The target is a bacterial transcriptional regulator of the BolA family, possibly a single domain of the full protein. Its binding site spans helices and neighbouring strands, mixing hydrophobic side chains with positively charged ones.

Target sequence: MNNYLNEIKKKISNKFDTEEVTIIDNSHKHQNHKTFKNNSYHLELRIKSDYLNGLPRIDAQKEIYKLLQEDLKSKIHALKITII

The binder was a nanobody, with binding loops CDR1, CDR2 and CDR3, and it started as: QVKLEESGGGSVQAGGSLRLSCAASGHIPDDYFMGWFRQVPGKEREGVARIISDGGFTWYADSVRDRFTISQDNAKNTVYLQMNSLKLEDTAIYYCTLLPLWITSEGPPEEVWGQGTQVTVSS

Numbering runs sequentially along each chain and follows no antibody scheme. All structures and binding effects described here were computed, not measured.

At the start, the binder's CDR3 hydrogen-bonded backbone to backbone with the target strand carrying Leu79 and Ile81, and reached across the helix carrying Gln61 and Tyr65. CDR1 met the target's Lys80 and Thr82, and CDR2 its Asn53, Arg57 and Ile84. Each variant was made from, and compared with, the current lead, initially this starting design. Edited residues always belong to the binder.

The first variant changed Thr104 to Gly in CDR3, which, from what the model said, likely diminished binding. Threonine had rested against the target's Ala78, whereas the glycine variant could not be placed with confidence. Glycine removes the side chain and loosens the backbone, and either may have mattered.

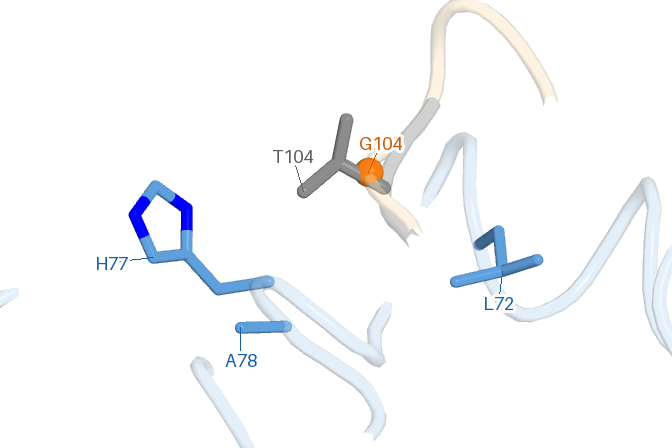
Thr104 to Gly near the target's Leu72, His77 and Ala78, with the old side chain gray, the new one orange and target residues blue. The close-ups each come from a single predicted structure, whose polar contacts are dashed; the text goes by what most predictions agree on, which may be fewer bonds.

For Phe57 to Ile in CDR2, the model predicted improved binding, and this became the current lead. Phenylalanine had leaned on the target's Ile84, while isoleucine only grazed Arg46 and Thr82. Elsewhere, the binder's Arg50 gained a hydrogen bond to the target's Asn53, and its Leu99 reached the target's Ile58. The smaller side chain may have let the rest of the interface settle.

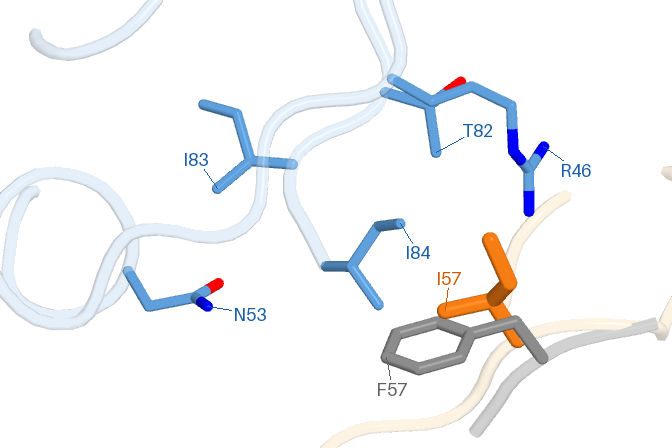
Phe57 to Ile, with the target's Arg46, Thr82 and Ile84.

Next came Pro108 to Val in CDR3, and the computed verdict was a loss. Valine kept proline's contacts with the target's Gln61, Lys62 and Tyr65 and added Ile58, so contacts alone do not explain the result. Proline's ring restrains the backbone and may have helped hold the loop in shape.

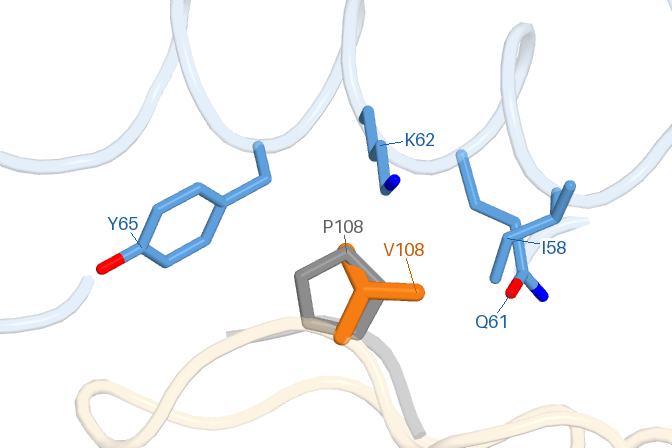
Pro108 to Val beside the target's Ile58, Gln61, Lys62 and Tyr65.

Given Leu99 to Phe in CDR3, the variant was expected to fall far short of the current lead. Leucine had nestled against the target's Arg57, Ile58 and Gln61, but with phenylalanine no reliable binding arrangement emerged. Both are hydrophobic, which suggests that size or shape was the problem.

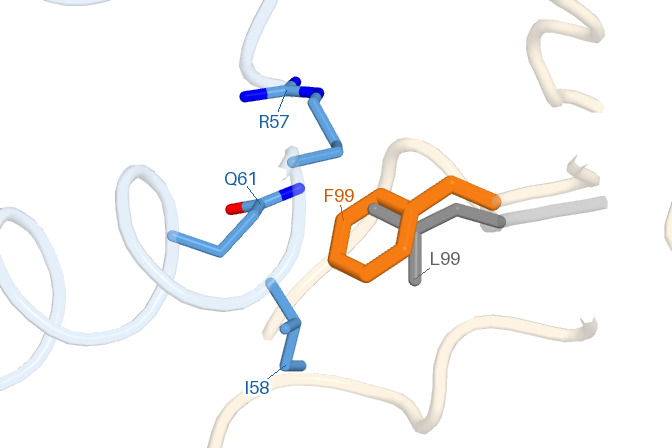
Leu99 to Phe, with the target's Arg57, Ile58 and Gln61.

Next to the current lead, a variant combining Phe33 to Ile in CDR1, Ile52 to Asn in CDR2 and Leu101 to Phe in CDR3 was predicted to bind far worse. Its placement was uncertain. Phe33 and Ile52 had only brushed the target, while Leu101 had lain against Lys80 and bonded to the backbone of Ile81. That makes position 101 a suspect, though the edits cannot be separated here.

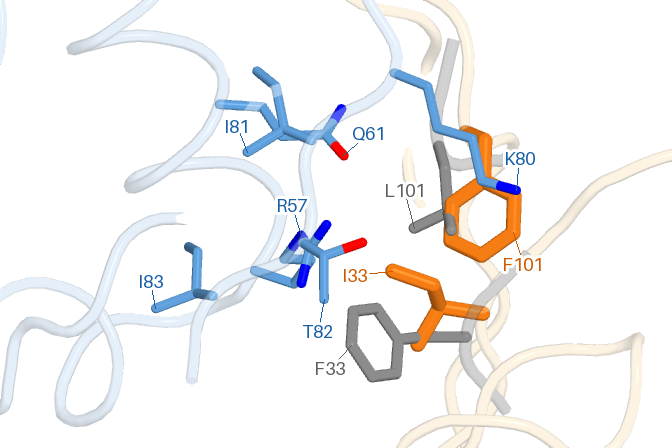
Leu101 to Phe and Phe33 to Ile, with target residues including Arg57, Lys80 and Ile81.

Phe33 to Ile was then combined with Pro100 to Arg and Ser105 to Ala, both in CDR3. By the model's account, this likely enhanced binding greatly, and all three edits entered the current lead. Ile33 settled against the target's Arg57, which phenylalanine had only skimmed. Arg100 kept the backbone hydrogen bond to the target's Gln61, and Ala105 kept the one to Tyr65 along with contacts to Leu72 and Lys73.

The binder's Asp54 also gained a salt bridge to the target's Lys80, and its Ile57 now met Ile84. No single edit can take the credit, but Ile33 was evidently tolerable in this company.

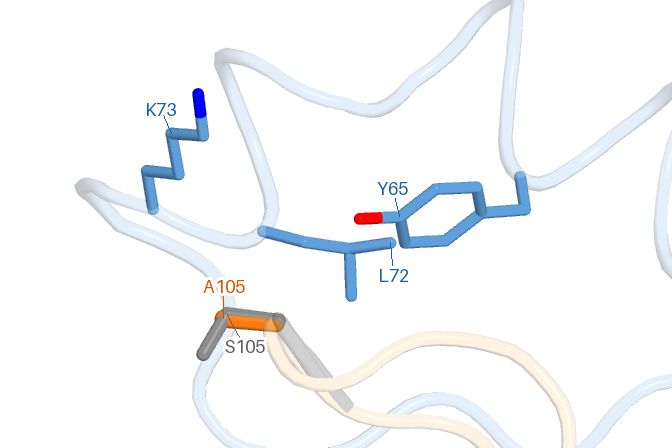
Ser105 to Ala near the target's Tyr65, Leu72 and Lys73.

The model's output for Arg100 to Gly was improved binding, so the current lead took on glycine. The hydrogen bond to the target's Gln61 persisted, since it used the binder's backbone, while the binder's Ala105 lost touch with Leu72. The contacts do not account for the gain. Shedding a positive charge near a positive surface, or freeing the backbone, may have helped.

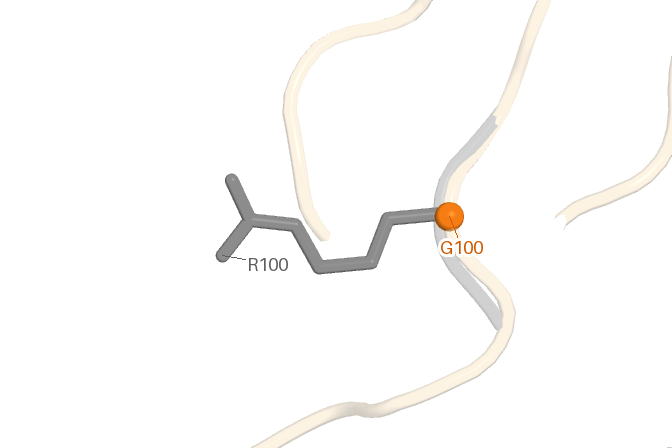
Arg100 to Gly, with no target residue close enough to be drawn.

Trp102 to Glu in CDR3 was judged a large predicted loss. Tryptophan had covered the target's Ala78, Leu79 and Lys80, but glutamate reached only Ala78. The binder's Arg50 also came away from the target's Arg57, and its Pro108 from Gln61. Glutamate made no salt bridge with Lys80, and this stretch of strand seemed to favor a broad ring over a negative charge.

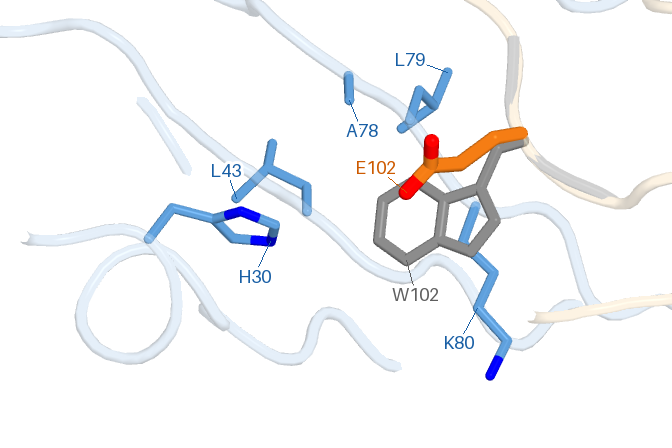
Trp102 to Glu, with target residues including Ala78, Leu79 and Lys80.

With Asp31 to Thr in CDR1, plus Leu99 to Tyr and Pro109 to Glu in CDR3, the variant was expected to trail the current lead by a wide margin. The model found no dependable fit. Threonine could not replace aspartate's salt bridge to the target's Lys80, and tyrosine again put a ring at position 99. Pro109 had only glanced off the target's Ile58 and Gln61. Any of these edits could have contributed.

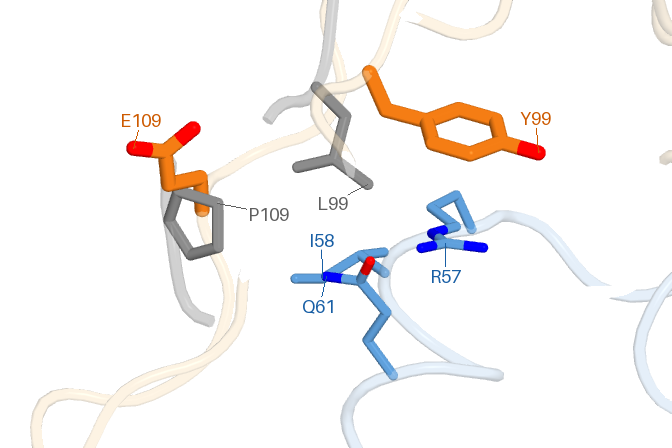
Leu99 to Tyr and Pro109 to Glu near the target's Arg57, Ile58 and Gln61.

Against the current lead, the CDR3 variant carrying Leu99 to Gln, Gly100 to Thr and Trp102 to Tyr bound far worse in the prediction. How it would sit on the target was unclear. The edits made the residue facing the target's Ile58 polar, added a branched side chain where the backbone had bonded to Gln61, and shrank the ring over Ala78 to Lys80. Their separate effects remain unknown.

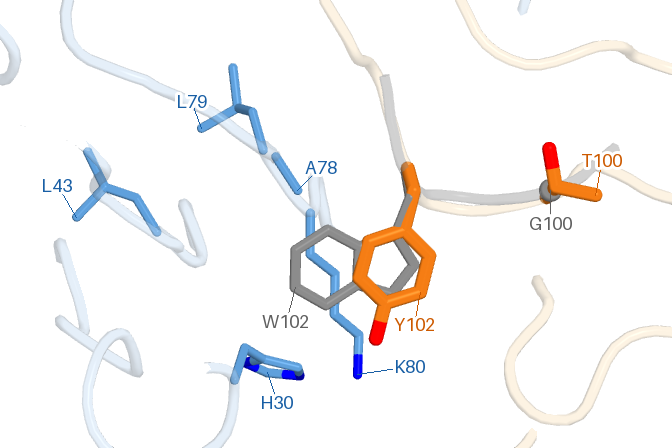
Trp102 to Tyr and Gly100 to Thr, with target residues including Ala78, Leu79 and Lys80.

According to the model, Ile103 to Phe in CDR3 likely diminished binding severely. Isoleucine had tucked among the target's Tyr65, Leu72, Leu79 and Ile81 while bonding to the backbone of Leu79. The phenylalanine variant gave no trustworthy complex, perhaps because this hydrophobic hollow between helix and strand was too tight for a ring.

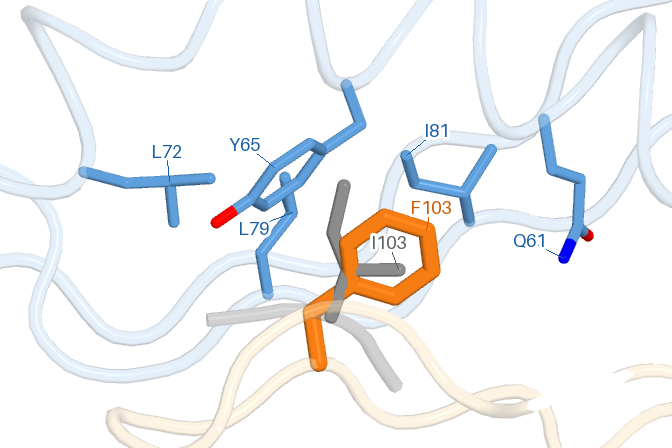
Ile103 to Phe among the target's Tyr65, Leu72, Leu79 and Ile81.

For Asp31 to Leu, the model returned strongly impaired binding. Aspartate had both touched the target's Lys80 and paired with its charge, whereas the leucine variant had no well-defined position on the target. Leucine is broadly similar in shape but uncharged, which points to the salt bridge as aspartate's main contribution.

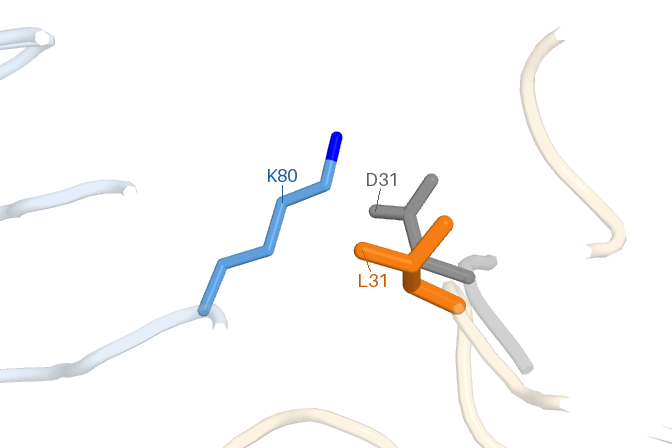
Asp31 to Leu beside the target's Lys80.

The computed verdict on Ile103 to Val was roughly neutral, and the current lead kept isoleucine. Valine retained the target's Tyr65 and Ile81 and the backbone bond to Leu79, but no longer nestled against Leu72 or Leu79. The hollow apparently tolerated a slightly smaller residue that, like isoleucine, branches next to the backbone.

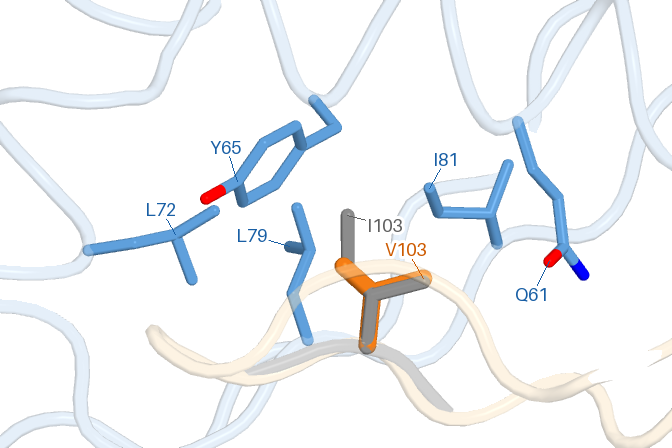
Ile103 to Val, with the target's Tyr65, Leu72, Leu79 and Ile81.

Given Asp54 to Ser in CDR2, binding was expected to fall below that of the current lead. The salt bridge to the target's Lys80 gave way to a faint contact, and the binder's Ile57 slipped off Ile84. This aspartate too seemed useful for its charge, though losing it cost less than replacing Asp31 with leucine.

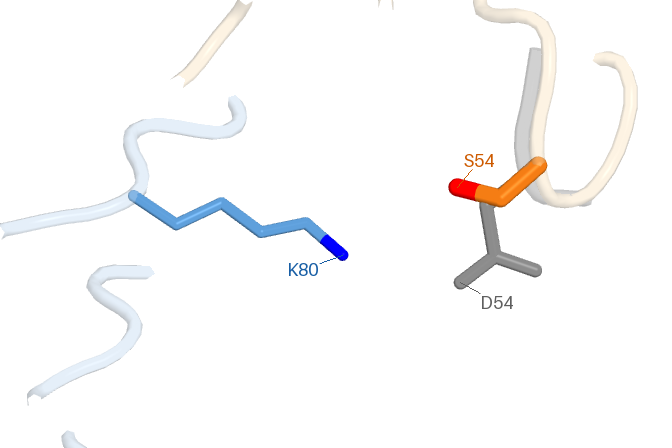
Asp54 to Ser near the target's Lys80.

Compared with the current lead, the Leu101 to Ile variant was modelled as binding far worse. Isoleucine still touched the target's Lys80, but the backbone bond to Ile81 disappeared. The binder's Ile103 shifted from the target's Leu72 and Leu79 toward Gln61, and its Ile57 left Ile84. Moving the branch closer to the backbone may have disturbed the pairing with the target's strand.

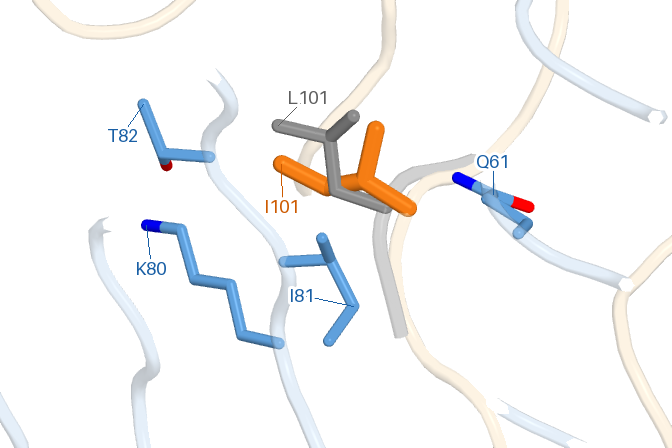
Leu101 to Ile, with the target's Lys80, Ile81 and Thr82.

Ile57 to Leu, Ile103 to Leu and, in CDR3, Glu111 to Leu together likely weakened binding greatly, the model suggested. Leu57 lost the target's Ile84 and found no lasting partner. Leu103 kept its backbone bond but traded side-chain contact with Leu72 and Leu79 for Gln61, and Leu111 only brushed Ile58, where glutamate had rested. The binder's Ile33 also left the target's Arg57, and its Arg50 stopped hydrogen-bonding to Asn53. The loosening was widespread and cannot be pinned on one edit.

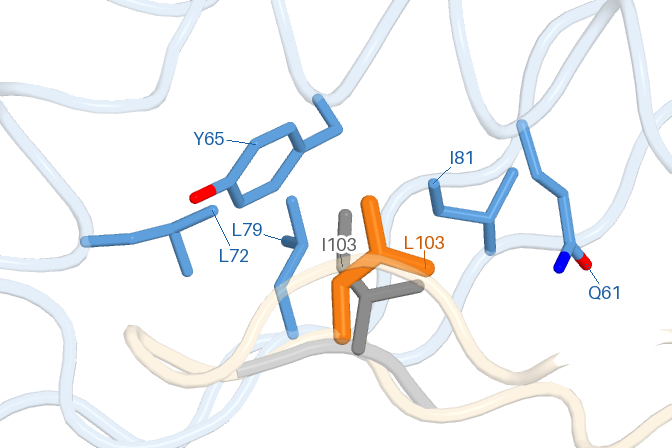
Ile103 to Leu among the target's Gln61, Tyr65, Leu72, Leu79 and Ile81.

The prediction for Arg50 to Pro in CDR2 was sharply impaired binding. Arginine had hydrogen-bonded to the side chain and backbone of the target's Asn53 and lain against Arg57 despite their like charges. Proline merely grazed Arg57. The binder's Ile103 and Thr104 also lost side-chain contacts along the target's strand, though Ile103 gained Gln61 and Pro108 gained Ile58. Arginine's hydrogen bonds probably outweighed the repulsion, and proline may also have distorted the binder's backbone.

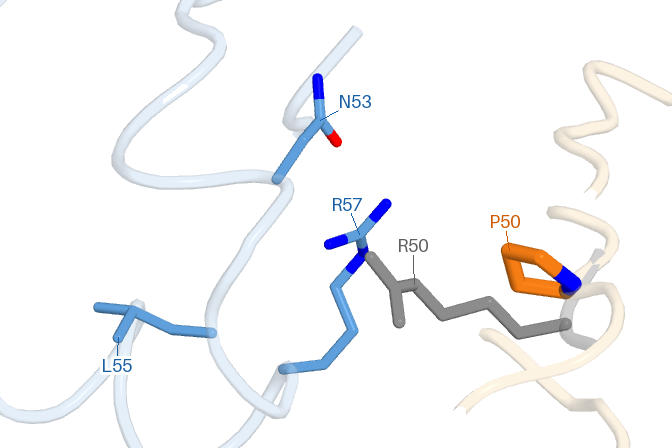
Arg50 to Pro near the target's Asn53, Leu55 and Arg57.

The best design overall carried Phe33 to Ile, Phe57 to Ile, Pro100 to Gly and Ser105 to Ala. It was predicted to bind far better than the start, through a confidently modelled interface.

Final sequence: QVKLEESGGGSVQAGGSLRLSCAASGHIPDDYIMGWFRQVPGKEREGVARIISDGGITWYADSVRDRFTISQDNAKNTVYLQMNSLKLEDTAIYYCTLLGLWITAEGPPEEVWGQGTQVTVSS

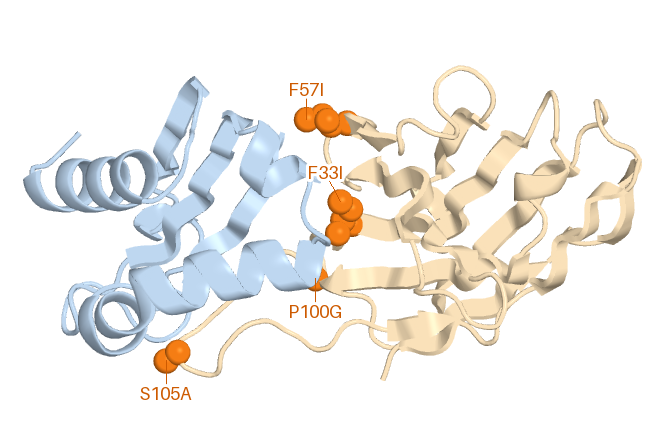
The final complex, with the target pale blue, the binder pale orange and side chains that differ from the start as orange spheres.

For this target, the predictions favor a CDR3 whose backbone pairs with the strand at Leu79 and Ile81. On the binder, that means leucine at 101, tryptophan at 102 and isoleucine or valine at 103, flanked by Leu99, Thr104 and Pro108. Positions 100 and 105 hydrogen-bond through their backbones, and small residues served well there. Around this core, the predictions favor aspartates at 31 and 54 for the target's Lys80, arginine at 50 for its Asn53, and isoleucine at 57 for its Ile84. Isoleucine at 33 fits against the target's Arg57, though its benefit was never isolated.

They argue against aromatic rings at 99 or 103, isoleucine at 101, glutamate at 102, glycine at 104, valine at 108, proline at 50, and removing either negative charge beside the target's Lys80.